Researcher: The target is a protein from Mucorineae fungi, annotated as an aldo-keto reductase domain, a family best known for enzymes that reduce carbonyl groups. The stretch modelled may be only one domain of it. Target sequence: MPSLSNSQPLAPAAPNDMTTADCYVRIDQFLNKNSSIKQFKIEDDNHGMGMISTADPNAPKQAINMRLSQSTIGNYLINNGFQRASDGVSTYIRQ
The binder is a nanobody, numbered sequentially along its chain rather than by an antibody scheme. Starting design: DVQLVESGGGLVQPGGSLRLSCAASESNFSIYAMAWYRQGPGEQRELVAVIRFAGITNYADSVKGRFTISRDNAKNMVYLLMSNLRPEDTAVYYCNRLRGGPWGQGTQVTVSS

Folding the sequences together gives this model.
Amino acid sequence: MPSLSNSQPLAPAAPNDMTTADCYVRIDQFLNKNSSIKQFKIEDDNHGMGMISTADPNAPKQAINMRLSQSTIGNYLINNGFQRASDGVSTYIRQ
Amino acid sequence: DVQLVESGGGLVQPGGSLRLSCAASESNFSIYAMAWYRQGPGEQRELVAVIRFAGITNYADSVKGRFTISRDNAKNMVYLLMSNLRPEDTAVYYCNRLRGGPWGQGTQVTVSS
Repeated sequence: MPSLSNSQPLAPAAPNDMTTADCYVRIDQFLNKNSSIKQFKIEDDNHGMGMISTADPNAPKQAINMRLSQSTIGNYLINNGFQRASDGVSTYIRQ
Repeated sequence: DVQLVESGGGLVQPGGSLRLSCAASESNFSIYAMAWYRQGPGEQRELVAVIRFAGITNYADSVKGRFTISRDNAKNMVYLLMSNLRPEDTAVYYCNRLRGGPWGQGTQVTVSS
């Protein structure tokens, strides 16, 4: 998997030493920047990098990644008032 | 088992200010979005203000510009600074996680001349 060796920041670079607290700040800032967006999708690369992206067919996709698992990001969104969608594809809905 | 204790309410004249405090017992409280709600006589409880881990805030339109929510994660505290109070702000105020959980007793705010 040769594409896994490089940082691919979607915002100013996040170093490998980014703490869990730093990741929560990035999530908060991303959600605030995208305050009109209702749906977000979470994925991971199975190498410790999670990604959260906007899921709005009427707007350009925005995304960030961070050193958190998909499950940790999902739990954080639930603790912040999101609901997991019933489609089973790691989609989270802002209420 | 989260316990939430609200304090700082009281009787105040219109135009006055109050600062409400909320003490939370949960050790990992900082990862939750925290909120103030209020409930007037015969009314449903309504969301007033929200604060997230990073300090990003949201407010109900009726209080925007007059109320300020803040938090101190080291002390497990949430605050609501209320300025330029109006009679319609009269309510019992509650803090909780965004989207609920066990409620505390609340703290009464009465704005009356």
Where on the target does it sit?

Modeller: On a mostly helical patch: A21, Y24, V25, D28, Q29, N32, Y76, N79 and N80, with G81, R94 and Q95 in nearby loops. It mixes a greasy, aromatic pocket with polar asparagines and an acidic D28. In the starting design, the binder's F53 fills the pocket formed by A21, Y24, V25 and Y76. Its A33 pairs backbone to backbone with N79 and rests on N80, while I56 lies against D28, Q29 and N32. Both the structures and the outcomes here are computed by a model that judges the interface; nothing has been measured.

Researcher: Start with a double change, Y32T with R99Q. Y32 rests on the target's N79, and R99 lies against G81 and Q95. Is the variant predicted to be the better binder here?

Modeller: No, it is predicted comparable, so the running best stays as it was. T32 hardly reaches N79, but the Q99 side chain gains a hydrogen bond to the backbone of N79. The gain may offset the loss, though the pair cannot be separated.

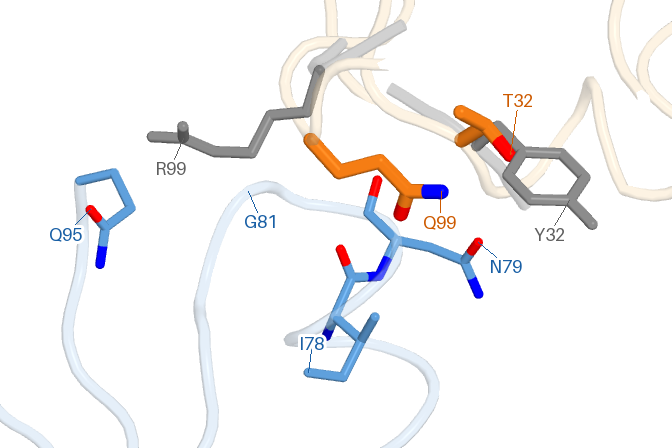
Y32T and R99Q near target residues I78, N79, G81 and Q95, with the old side chains gray, the new ones orange and the target blue. Dashes in these pictures mark polar contacts in a single prediction; only those that persist from model to model count as bonds in the text.

Researcher: Next, R52Y. The arginine's side chain hydrogen-bonds to N80, including its backbone. Does the change reduce binding to the target?

Modeller: Yes, it is predicted to reduce it, and R52 stays. The model finds no dependable placement for Y52, so its contacts can't be read. Probably tyrosine, lacking arginine's charge, does not replace those bonds to N80.

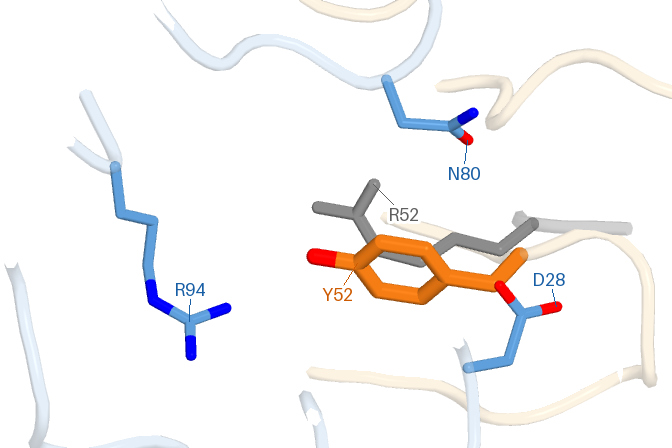
R52Y near target residues D28, N80 and R94.

Researcher: Now F53V together with A54K. F53 sits in the pocket, with a backbone hydrogen bond to D28; A54 touches V25 and D28 and also bonds to D28 through its backbone. Please excuse the basic question, but what does this pair do to affinity for the target?

Modeller: The prediction is that it lowers it, so neither change is kept. Neither new residue is placed reliably. Valine has no aromatic ring to offer the pocket, which may matter, but the lysine arrived at the same time and the blame can't be divided.

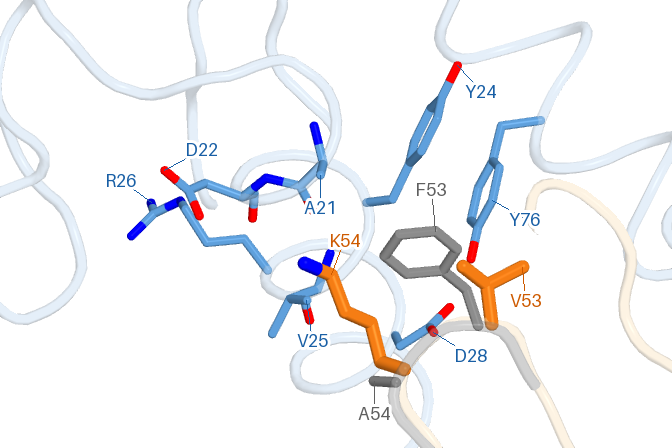
F53V and A54K, laid onto the earlier design's pose, near target residues A21, Y24, V25, D28 and Y76.

Researcher: Take position 54 alone: A54S, where alanine has the contacts just described. Does it favour binding or disfavour it?

Modeller: It is predicted to favour it, and A54S joins the running best. S54 keeps the contacts with V25 and D28 and the backbone bond, and its side chain adds a hydrogen bond to D28. That small polar group is the likely reason. Nearby, R52 now also lies against D28, while F53 loses its backbone bond there.

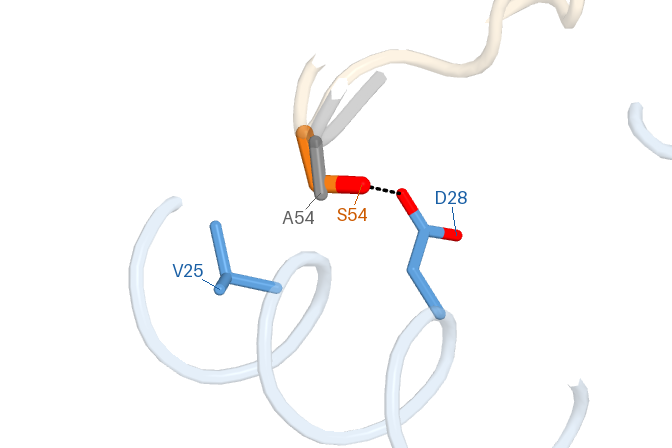
A54S near target residues V25 and D28.

Researcher: From there, S54V. The serine touches V25 and D28, and bonds to D28 through both backbone and side chain. Relative to the running best, is the variant a tighter or a looser binder of the target?

Modeller: Looser by a wide margin, according to the prediction, so S54 stays. V54 has no trustworthy pose. Valine is bulkier than serine and cannot make the side-chain hydrogen bond, which probably explains the drop.

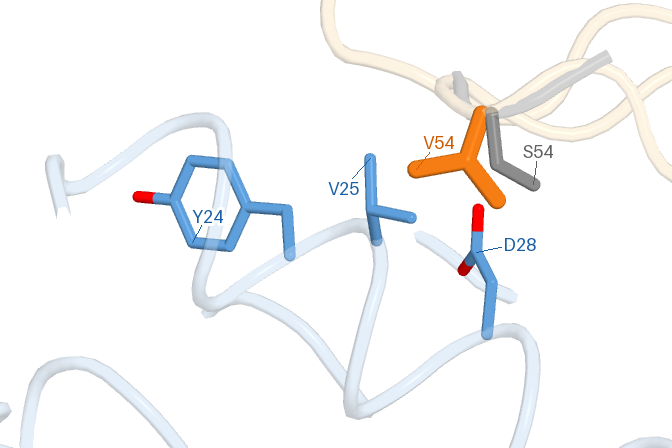
S54V, laid onto the earlier design's pose, near target residues Y24, V25 and D28.

Researcher: Another pair, F53N with L98Y. F53 packs against A21, Y24 and V25, and L98 only grazes N80 and G81. In which direction does the pair push binding?

Modeller: Sharply downward, as predicted, and the running best is unchanged. Neither new side chain settles into a reliable position. Asparagine is polar and has no ring, a poor match for a greasy pocket, but the share due to L98Y is unknown.

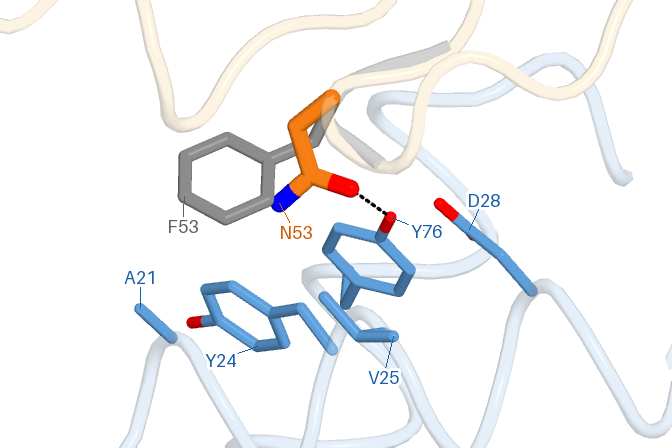
F53N near target residues A21, Y24, V25, D28 and Y76.

Researcher: On to I31Q. I31 lies against Y24, Y76 and N79, and its backbone bonds to N80. Is this variant predicted to be the better binder here?

Modeller: No, it is predicted worse, and I31 is retained. Q31 isn't placed with confidence. Glutamine is polar but longer than isoleucine and flexible, so it may fit poorly between the two tyrosines.

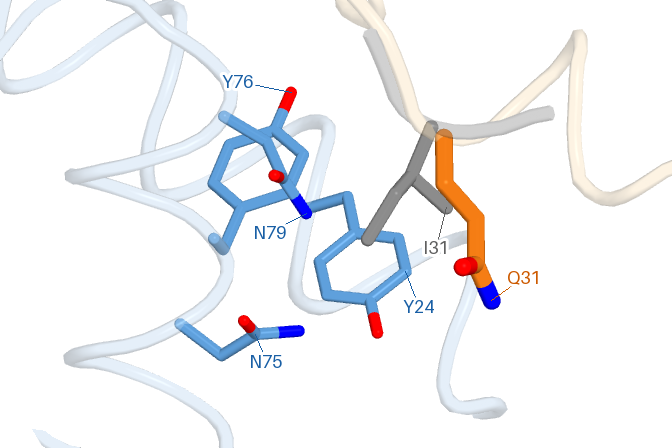
I31Q, laid onto the earlier design's pose, near target residues Y24, N75, Y76 and N79.

Researcher: Back to position 54 with S54N, where the serine holds D28 by backbone and side chain and touches V25. Does S54N reduce binding to the target?

Modeller: Yes, the predicted reduction is large, so serine remains. There is no reliable pose for N54. Asparagine is polar too, so polarity alone isn't enough; its larger size is the likelier problem.

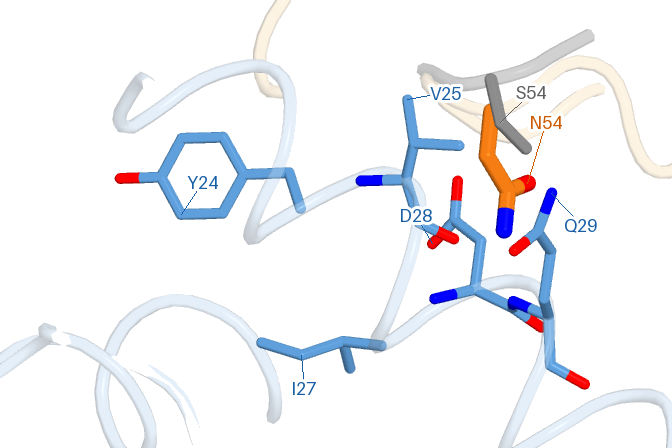
S54N, laid onto the earlier design's pose, near target residues Y24, V25, D28 and Q29.

Researcher: What about I31T? The isoleucine still has its contacts with Y24, Y76 and N79 and its backbone bond to N80. Please excuse the basic question, but what does I31T do to affinity for the target?

Modeller: It is predicted to raise it, by a large amount, and I31T enters the running best. T31 keeps its hold on Y24 and Y76 and the backbone bond to N80, and now hydrogen-bonds to N79. A compact side chain with a hydroxyl probably suits a spot bordered by both tyrosines and an asparagine.

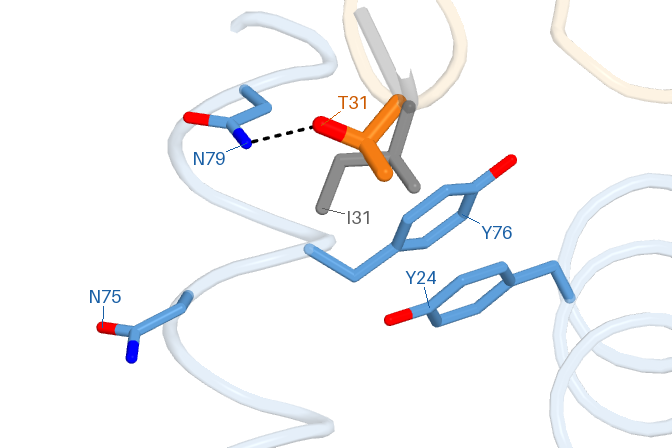
I31T near target residues Y24, N75, Y76 and N79.

Researcher: R52Y again, now in this improved background. Here R52 lies against D28 and bonds to N80, though it sits near the target's R94, which has the same charge. Does the change favour binding or disfavour it?

Modeller: It disfavours it strongly, in the model's prediction, so R52 stays. Y52 rests on N80 but loses the hydrogen bond and the contact with D28. Giving up a positive charge beside an acidic residue is the probable cost, and it seems to outweigh any relief from R94.

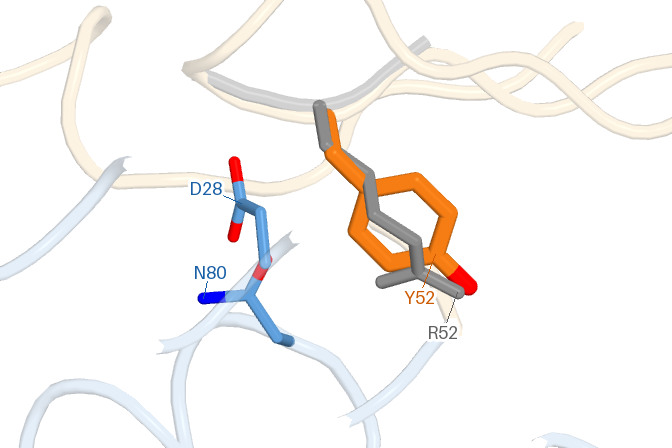
R52Y near target residues D28 and N80.

Researcher: Then Y32F with G101S. Y32 rests on N79, and G101 has no steady contact with the target. Relative to the running best, is this variant a tighter or a looser binder of the target?

Modeller: Tighter, by prediction, and both changes are carried forward. F32 still rests on N79, and S101 makes no steady contact either. The contacts don't explain the gain, and nothing shows which change brings it.

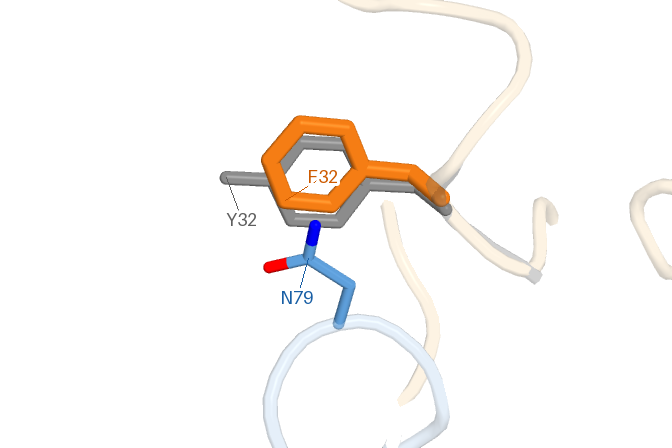
Y32F near target residue N79.

Researcher: Now R52T, with R52 still touching D28 and bonded to N80. In which direction does it push binding?

Modeller: Far downward, the model predicts, and arginine is kept. T52 does hydrogen-bond to D28, but the bond to N80 is gone, and T31 loses its backbone bond to N80 as well. Threonine is shorter and uncharged, so it likely can't serve both residues as arginine does.

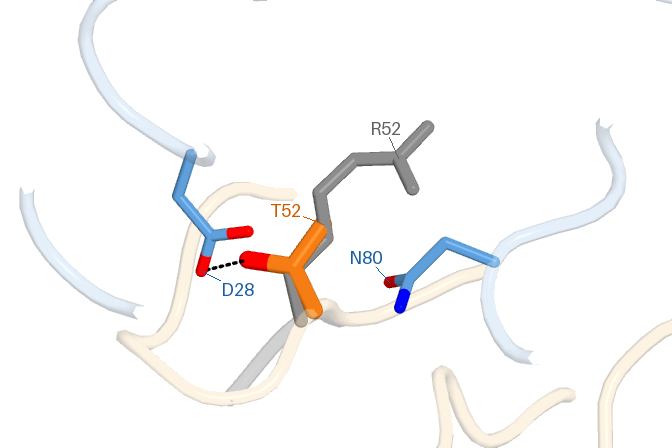
R52T near target residues D28 and N80.

Researcher: Consider F53L, with F53 packed among A21, Y24, V25 and Y76. Is this variant predicted to be the better binder here?

Modeller: No, it is predicted far worse, so F53 stays. L53 makes only slight contact with Y24, V25, D28 and Y76. Leucine is greasy too, so the missing aromatic ring is the likely difference.

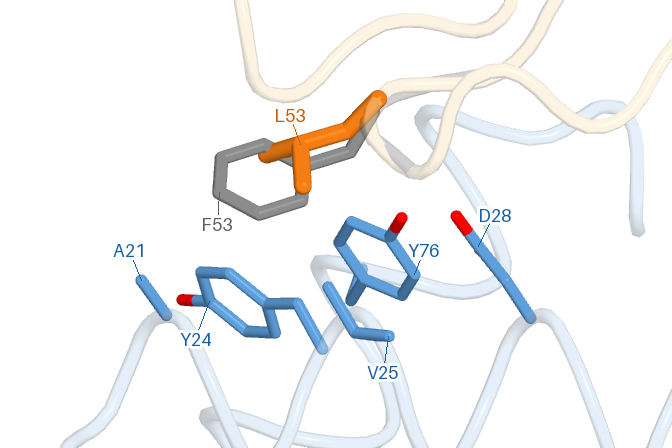
F53L near target residues A21, Y24, V25, D28 and Y76.

Researcher: Another double, S54Y with L98M. S54 has its bonds to D28 and its contact with V25, and L98 lies against G81. Does the pair reduce binding to the target?

Modeller: Yes, heavily, on the model's prediction, and neither change is adopted. Neither residue gets a dependable pose. Tyrosine is much larger than serine, which may be the trouble, but the effect of L98M can't be split off.

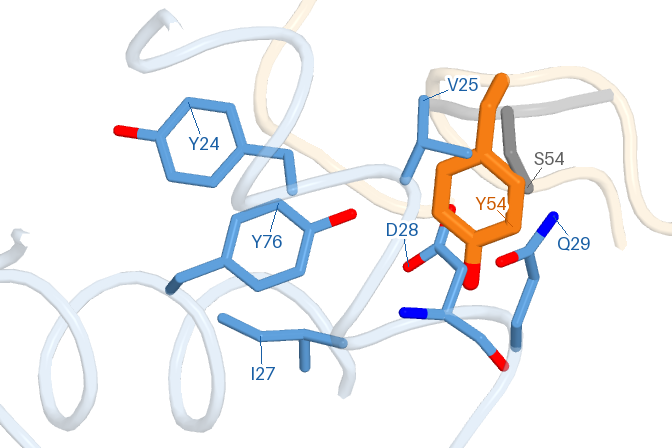
S54Y, laid onto the earlier design's pose, near target residues Y24, V25, D28 and Y76.

Researcher: And F53I, in the same pocket of A21, Y24, V25 and Y76? Please excuse the basic question, but what does it do to affinity for the target?

Modeller: It is predicted to cut it severely, leaving F53 in place. The model can't place I53 reliably. As with leucine, a greasy side chain without a ring seems a poor substitute.

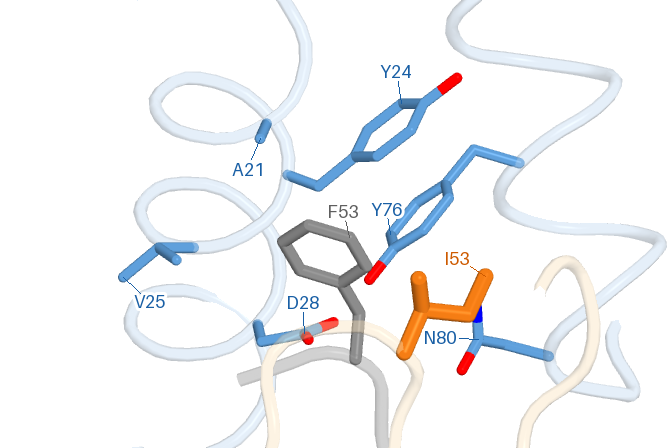
F53I near target residues A21, Y24, V25, D28 and Y76.

Researcher: Next is F32H, where F32 rests on N79. Does it favour binding or disfavour it?

Modeller: It is predicted to disfavour it, so F32 stays. Yet H32 still rests on N79 and even gains a hydrogen bond to it, so the contacts don't explain the loss.

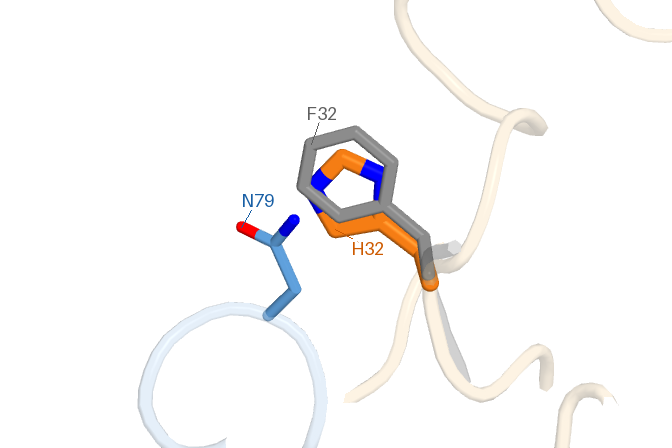
F32H near target residue N79.

Researcher: Which design stands as the overall best?

Modeller: The one carrying I31T, Y32F, A54S and G101S. It is predicted to bind far better than the start, with moderate confidence in its interface. Final design: DVQLVESGGGLVQPGGSLRLSCAASESNFSTFAMAWYRQGPGEQRELVAVIRFSGITNYADSVKGRFTISRDNAKNMVYLLMSNLRPEDTAVYYCNRLRGSPWGQGTQVTVSS

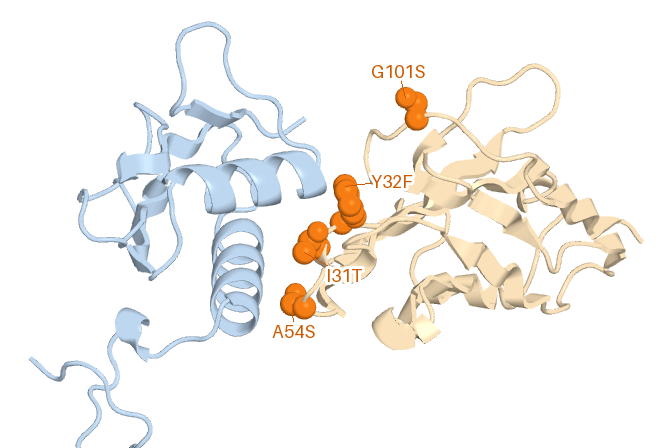
The whole final complex, with the target pale blue, the binder pale orange and the side chains that differ from the start shown as orange spheres.

Researcher: So what does this target want from a binder?

Modeller: The predictions favor an aromatic ring at position 53, in the pocket of A21, Y24, V25 and Y76; leucine and isoleucine each fail alone, so greasiness isn't enough. At 54 they favor something small that can hydrogen-bond to D28: serine beats alanine, while valine and asparagine lose badly. At 52 they favor arginine, which reaches both D28 and N80; avoid tyrosine or threonine there. At 31, compact threonine beats isoleucine, and longer glutamine does worse.

Position 32 is less clear. Phenylalanine looks better than histidine, but its gain over tyrosine came together with G101S. Positions 98 and 99 changed only in pairs, so their own preferences stay open. A33 and I56 also touch the target but were never varied, so keeping them is the cautious choice.